MTH1615 is a DNA-binding protein from Archaea, and the sequence used here may be a single domain of it. The site of interest lies on its helices, where leucines and a tyrosine sit among polar and charged side chains.

Target sequence: MLVELSWDQRKDPQSEDEDRAKERALREQYLRLFLTSDARERLANVRMVRPEIADQVENYILQLGLAGKIRRPIDDDELREILSKLTPQQREIRFKFI

Starting design, a 64-residue minibinder: MSEKEEILKNKIRIIIILTRSHISQIRRILKDGKGDPEEIRQIIEEIRADLKIMLKLLKKMAKQ

Predicted starting complex, target first:
């Protein structure tokens, strides 16, 4: 098939896949530091229905944790509160006409 | 002690991942063609927060 344009600086589809897998694993490692197992289970259920919301919540939690604002893992009740703040004010985009 | 330094490097790697995610959100808004500039501005503020955290971590690395 497709023309493979070789710029020789990085012939890297496999190397980039490995880098991204390592990054995903590191992200998951830090989410486990910042969330209890019950909270992570809720987030997995959210991801099955609304993956974009799950991404937003995870990014927010990682940002809080790296800023030093999480003193102990966020539990399920706290996660539900975070979700309620992000979900009701986030619009669902239903007007995509072309 | 080198474990402390590795932890700081990992935190910086996570901040880089967050920053890329925020840039991707801006790209999607622009590609959509109906993006609200205020949404883009808010994401830029998230990027500024990410960079502020990264700078604090870099200062900690420089102190060893």
């Amino acid at each position: 098939m497709l023309v493979e344009l070789s710029w020789d600086q990085r012939k890297d589809p496999q190397s980039e896949d490995e880098d991204r897998a390592k990054e995903r694993a590191l992200r998951e490692q830090y989410l486990r530091l910042f969330l209890t197992s019950d909270a992570r289970e809720r987030l997995a259920n959210v991801r099955m229905v609304r993956p974009e919301i799950a991404d937003q919540v995870e990014n927010y939690i990682l940002q809080l944790g790296l800023a030093g604002k999480i003193r102990r893992p966020i539990d399920d009740d706290e996660l539900r509160e975070i979700l309620s703040k992000l979900t009701p004010q986030q619009r669902e985009i239903r007007f995509k006409f072309i | 002690m080198s474990e402390k330094e590795e932890i700081l490097k990992n935190k910086i790697r996570i901040i880089i991942i967050l920053t890329r995610s925020h840039i991707s959100q801006i790209r999607r808004i622009l590609k959509d063609g109906k993006g609200d500039p205020e949404e883009i501005r808010q994401i830029i503020e998230e990027i500024r927060a990410d960079l502020k955290i990264m700078l604090k971590l870099l200062k900690k690395m420089a102190k060893q």

All the structures and binding outcomes that follow are computed predictions, and none has been measured.

The starting design meets the target with two helices. On helix 1, binder I14 and L18 lie against a patch formed by target L26, Y30, L62 and L66, binder R20 makes a salt bridge with target E23, and binder S21 hydrogen bonds to target N59. On helix 2, binder E46, D50 and I53 gather around target Q63. Each variant changes the binder and is compared with the parent, meaning the best design up to that point.

The first variant, I14M + A49P, ranks far lower than the starting design. M14 reaches the same target residues as the isoleucine: L26, R27, Y30, L62 and L66. P49 gives up the alanine's faint contact with target Q63, binder E46 loses a hydrogen bond to Q63, and binder I15 and I53 leave target L66. A new backbone hydrogen bond between binder K11 and target Y30 does not compensate. Proline disrupts helices and is the likelier cause, though it is not tested alone.

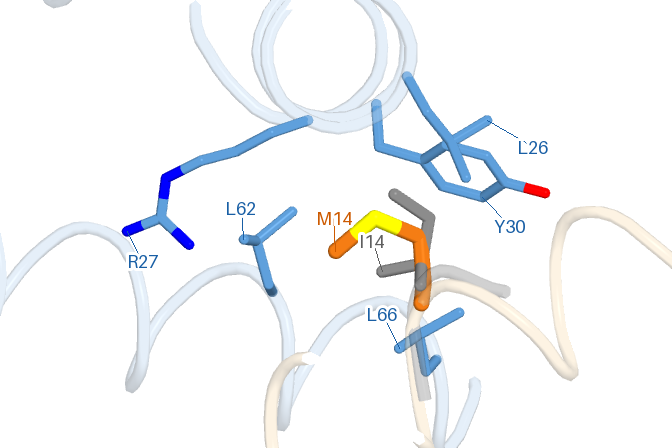
I14M beside target L26, R27, Y30, L62 and L66, with the old side chain in gray, the new one in orange and the target's residues in blue. These views use one predicted model apiece and draw its polar contacts as dashes; the discussion ignores those that don't recur across predictions.

I53V is predicted to impair binding. The isoleucine on helix 2 spans target Q63, L66 and A67, whereas valine, one carbon shorter, reaches only L66. Binder E46 also loses a hydrogen bond to Q63. The extra reach apparently helps keep this helix seated.

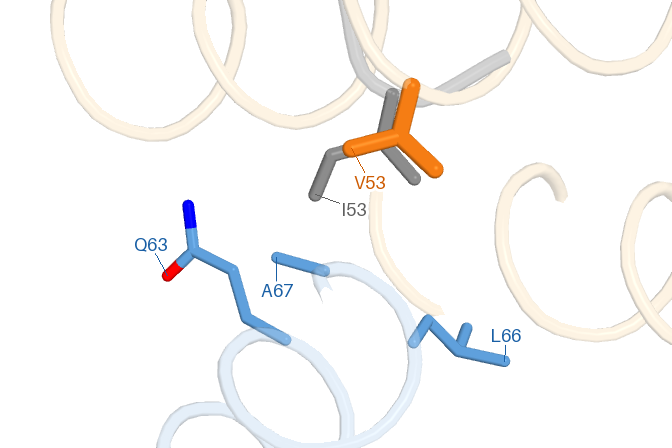
I53V with target Q63, L66 and A67.

With L18F + E39K, the binder is much less likely to bind, by the model. No reliable bound arrangement emerges. Binder L18 fits among target N59, L62 and Q63, where a rigid aromatic ring may be too large. Binder E39 has no lasting contact with the target, so suspicion falls mainly on the phenylalanine.

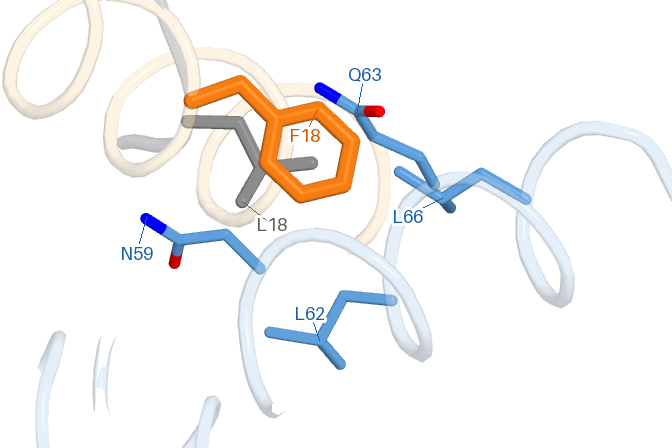
L18F with target N59, L62, Q63 and L66.

I15L + A49F leaves predicted binding about the same. Leucine rests on target L66 just as isoleucine does, and F49 lies against target Q63 and A67, which the alanine hardly reaches. Added contact does not necessarily bring an advantage.

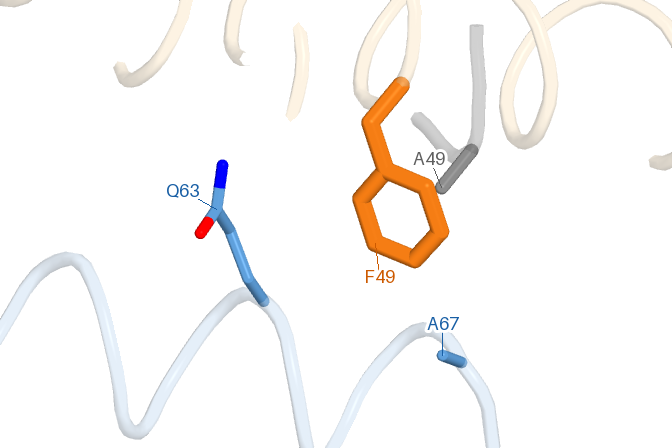
A49F with target Q63 and A67.

A49T ranks higher and becomes the parent. Where alanine only grazes target Q63, threonine packs against it. Because this change comes alone, the gain is its own. A small, partly polar side chain plausibly fills the gap beside the glutamine without crowding the hydrogen bonds from binder E46 and D50.

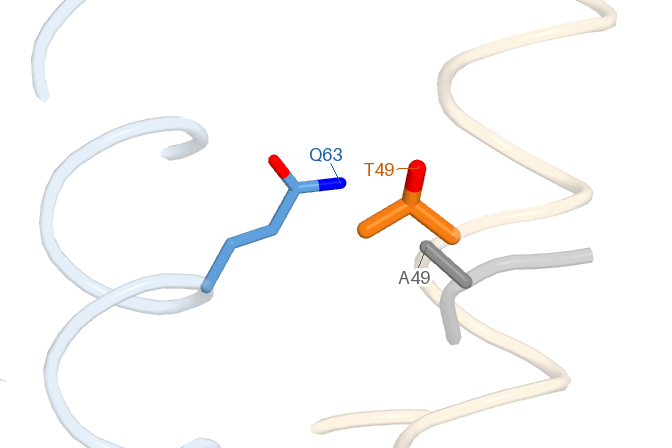
A49T beside target Q63.

For E39K + Q42N, the ranking is essentially unchanged. Neither helix 2 position holds a steady contact with the target before or after, even with a charge reversed. Since K39 is tolerated here, F18 looks more clearly responsible for the earlier L18F + E39K result.

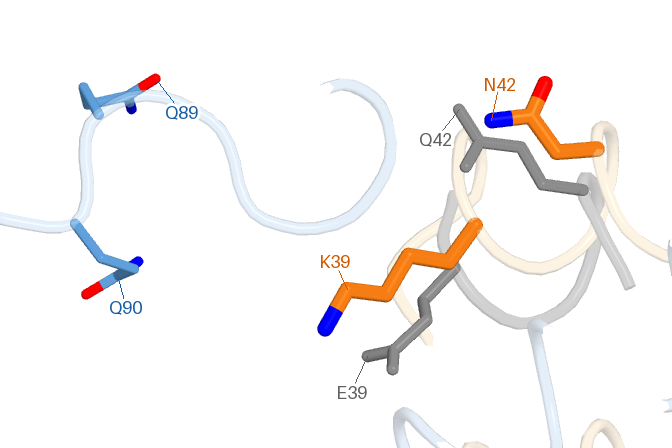
E39K + Q42N with target Q89 and Q90.

Predicted binding is far weaker with R20K + H22L. The model cannot place this binder with confidence. In the parent, binder R20 pairs with target E23, and binder H22 brushes target N59 and Q63. Lysine keeps the charge but lacks arginine's reach and broad hydrogen-bonding tip, while leucine puts a nonpolar group beside polar amides. Either could be responsible.

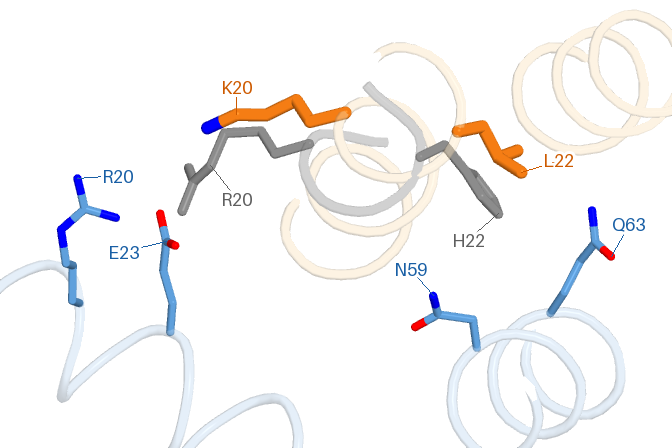
R20K + H22L with target R20, E23, N59 and Q63.

N10Q + E39D ranks about level with the parent. Binder N10 lies on target L26 and Y30. The longer glutamine leaves L26 but adds a hydrogen bond to Y30, while binder I14 loses touch with target R27. D39 merely skims target R91. These small gains and losses seem to cancel.

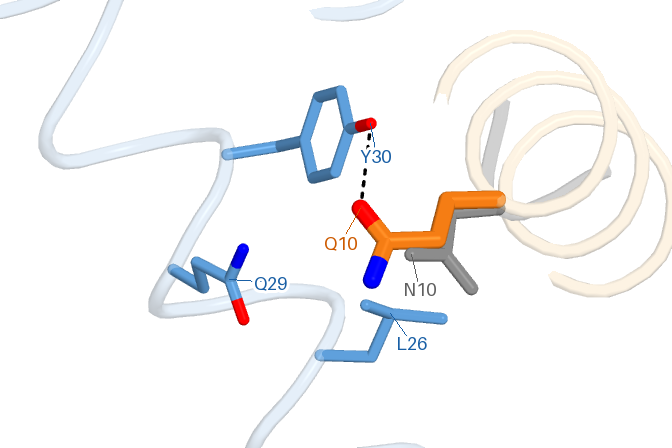
N10Q with target L26, Q29 and Y30.

D50Y makes the design less likely to bind, by the model. The aspartate hydrogen bonds to target Q63, while the tyrosine only leans on it. Binder L18 also loses contact with Q63, and binder E46 loses its backbone hydrogen bond there. A short hydrogen-bond acceptor appears to suit this glutamine better than a bulky ring.

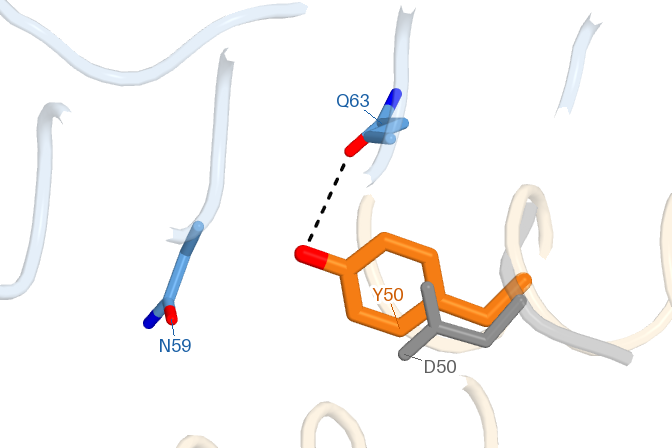
D50Y with target N59 and Q63.

N10S + L18V is predicted to improve binding, and both changes are carried forward. Serine gives up target L26 but hydrogen bonds to target Y30, and a backbone hydrogen bond appears between binder K11 and Y30. Valine keeps target N59 and L62 while releasing Q63. Smaller side chains may let helix 1 settle more comfortably, but the credit cannot be divided between them.

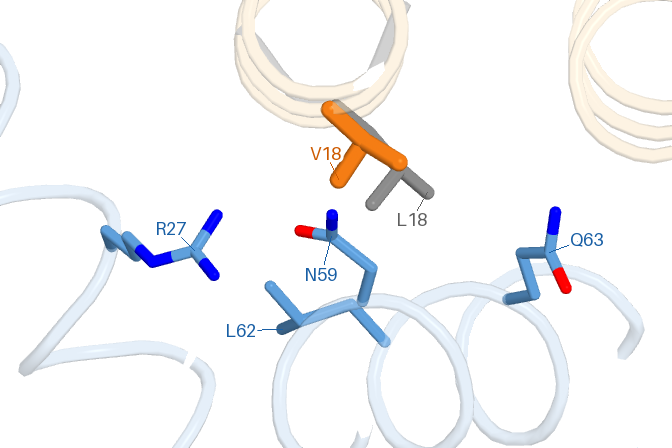
L18V with target R27, N59, L62 and Q63.

S10D + R13E makes no appreciable difference to predicted binding. Aspartate packs against target L26 and Y30, but the hydrogen bonds to Y30 from binder positions 10 and 11 disappear. Position 13 only grazes L26 with either charge. Those hydrogen bonds therefore seem dispensable, and may not be what lifted the previous variant.

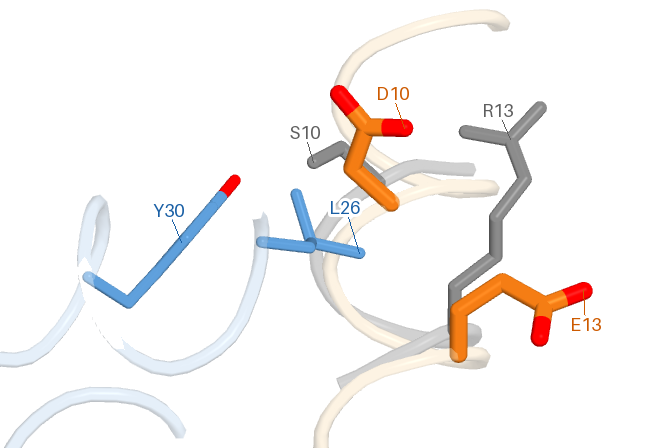
S10D + R13E with target L26 and Y30.

The variant S10W + R20H ranks far below the parent. It yields no trustworthy complex. Tryptophan is much larger than the serine next to target Y30 and could crowd it. Histidine is shorter than arginine and mostly uncharged, a poor replacement in the salt bridge to target E23. The two effects cannot be separated.

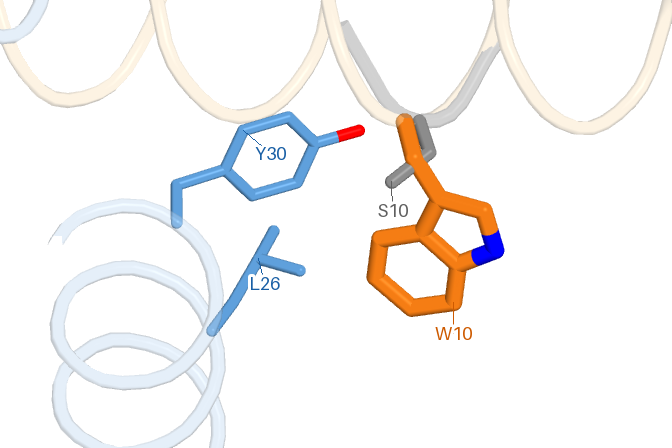
S10W beside target L26 and Y30, with the variant laid onto the earlier design's pose.

H22N + T49H is predicted to impair binding severely. The contacts do not explain why. N22 hydrogen bonds to target N59, where histidine simply packs, H49 still touches target Q63, and binder Q25 gains packing and a hydrogen bond with target Q56. Losing the useful threonine may contribute, but bulk alone is a doubtful reason, since phenylalanine was tolerated at position 49.

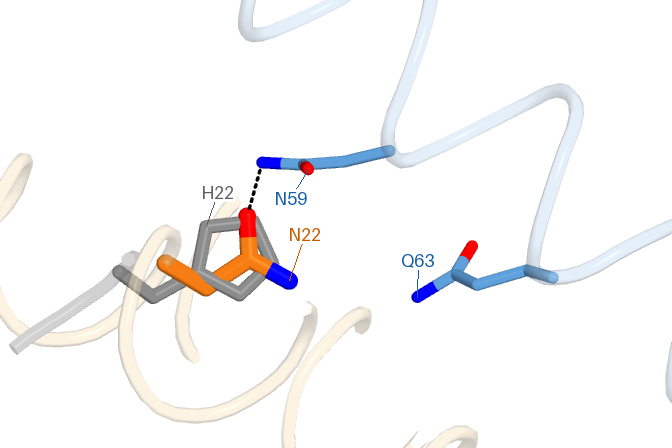
H22N with target N59 and Q63.

With I15R + R20L, predicted binding is much weaker. The binder again has no dependable placement. Arginine brings a charge to where binder I15 meets the nonpolar target L66, and leucine cannot form a salt bridge with target E23. Every replacement of binder R20 has now fared badly, which suggests that it matters, although each came with a second change.

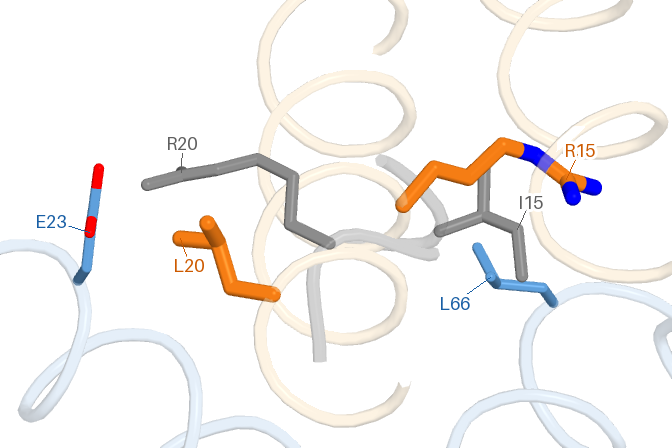
I15R + R20L with target E23 and L66.

K11V ranks far lower. This single change leaves the model unsure where the binder sits. In the parent, K11 lies against target Y30 and L66 and has a backbone hydrogen bond with Y30. Valine is short, branches near the backbone and is less favorable in a helix, so it probably cannot cover the same surface.

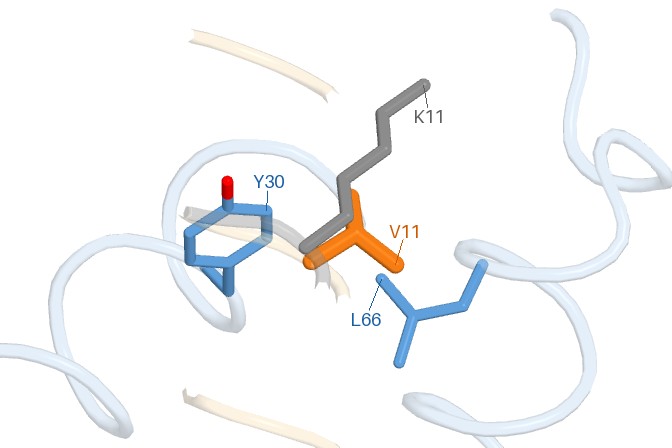
K11V beside target Y30 and L66, with the variant laid onto the earlier design's pose.

K11H + V18I is about as likely to bind as the parent, by the model. Histidine keeps the lysine's contacts with target Y30 and L66 and adds a hydrogen bond to Y30. I18 touches target N59 and L62 as valine does, while binder I53 slips off target A67. Position 11 thus seems to depend more on reach and shape than on a full positive charge.

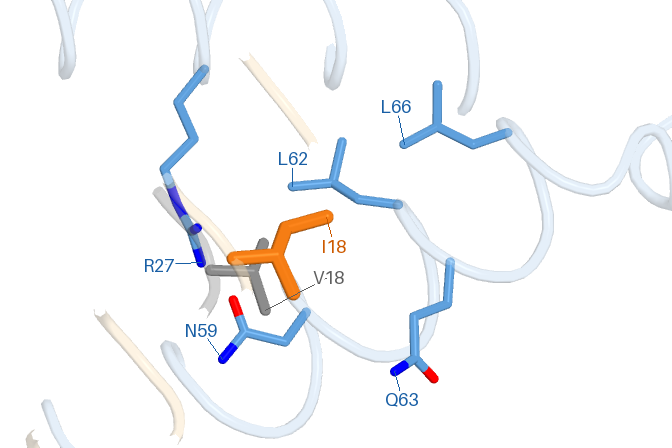
V18I with target R27, N59, L62, Q63 and L66.

E46D + I53K sharply weakens predicted binding. No convincing complex is found. Shortening binder E46 may put its hydrogen bond to target Q63 out of reach, and K53 brings a charge to where isoleucine meets target Q63, L66 and A67. Both changes disturb the hold of helix 2, and either might be enough.

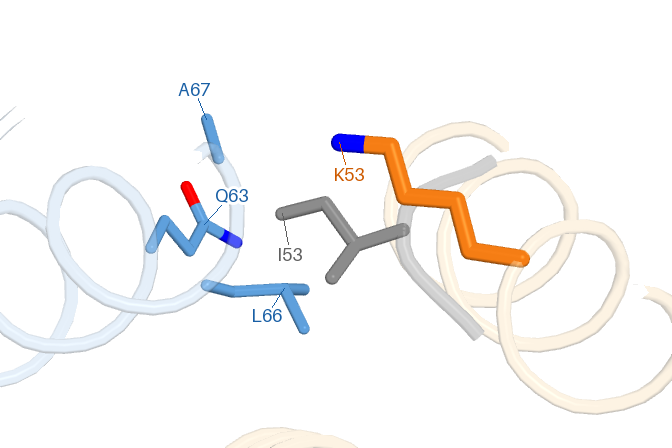
I53K with target Q63, L66 and A67.

I14L + Q25L ranks higher, and the pair is kept in the new parent. L14 retains target R27, Y30 and L66 and trades L26 for L62. Binder Q25 only skims target D55, Q56 and N59, whereas L25 packs against target E52, presumably along its carbon atoms. Binder H22 gains a hydrogen bond to target N59 and binder R28 a salt bridge with target D55, though the backbone hydrogen bond between binder K11 and target Y30 is lost. Helix 1 seems to engage over more of its length, an effect that cannot be assigned to either leucine alone.

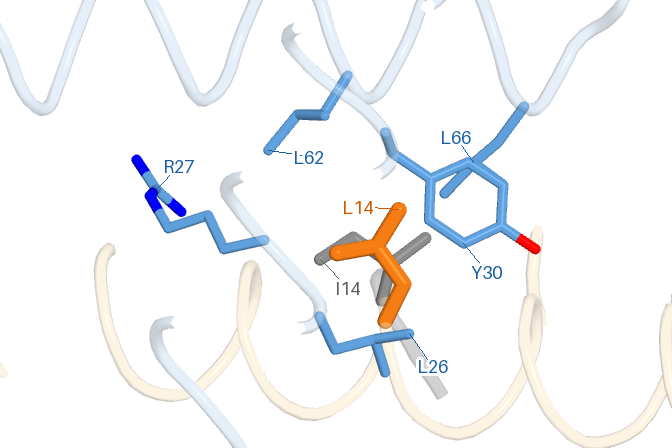
I14L with target L26, R27, Y30, L62 and L66.

E6K + K56R leaves the ranking about where it is, so the parent stays. Neither position, on helix 1 and helix 2 respectively, makes a lasting contact with the target. Binder L25 picks up target Q56, without evident benefit.

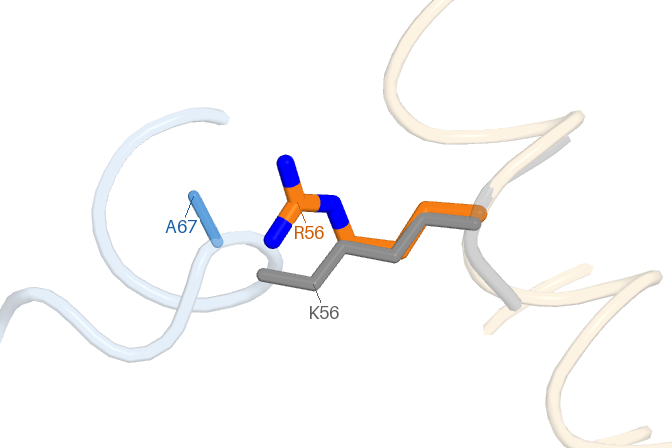
K56R with target A67.

The best design overall is the parent formed by I14L + Q25L, which carries N10S + I14L + L18V + Q25L + A49T relative to the start. It ranks far higher than the starting design, and its interface is predicted with confidence.

Final sequence: MSEKEEILKSKIRLIIIVTRSHISLIRRILKDGKGDPEEIRQIIEEIRTDLKIMLKLLKKMAKQ

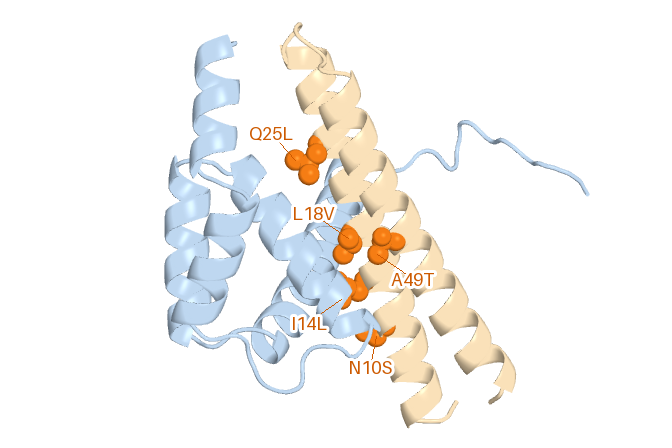
The whole final complex, with the target in pale blue, the binder in pale orange and the side chains that differ from the start as orange spheres.

For this target, the predictions favor a helix that lays moderately sized aliphatic side chains across target Y30, L62 and L66: leucine at binder position 14, isoleucine or leucine at 15, and valine or isoleucine at 18. Beside target Y30, position 10 accepts several modest polar residues, and position 11 needs the reach of lysine or histidine. Farther along, the favored design has binder R20 paired with target E23, binder S21 and H22 hydrogen bonded to target N59, binder L25 on target E52, and binder R28 paired with target D55. Helix 2 does best when it surrounds target Q63, with hydrogen bonds from binder E46 and D50 and packing from binder T49 and I53.

The predictions argue most directly against valine at binder position 11 or 53 and tyrosine at 50. Evidence from paired changes also counts against replacing binder R20, proline within helix 2, large rings at 10 or 18, positive charges at 15 or 53, and the combination H22N + T49H. Changes at positions 6, 13, 39, 42 and 56, which have little or no contact with the target, are expected to matter little.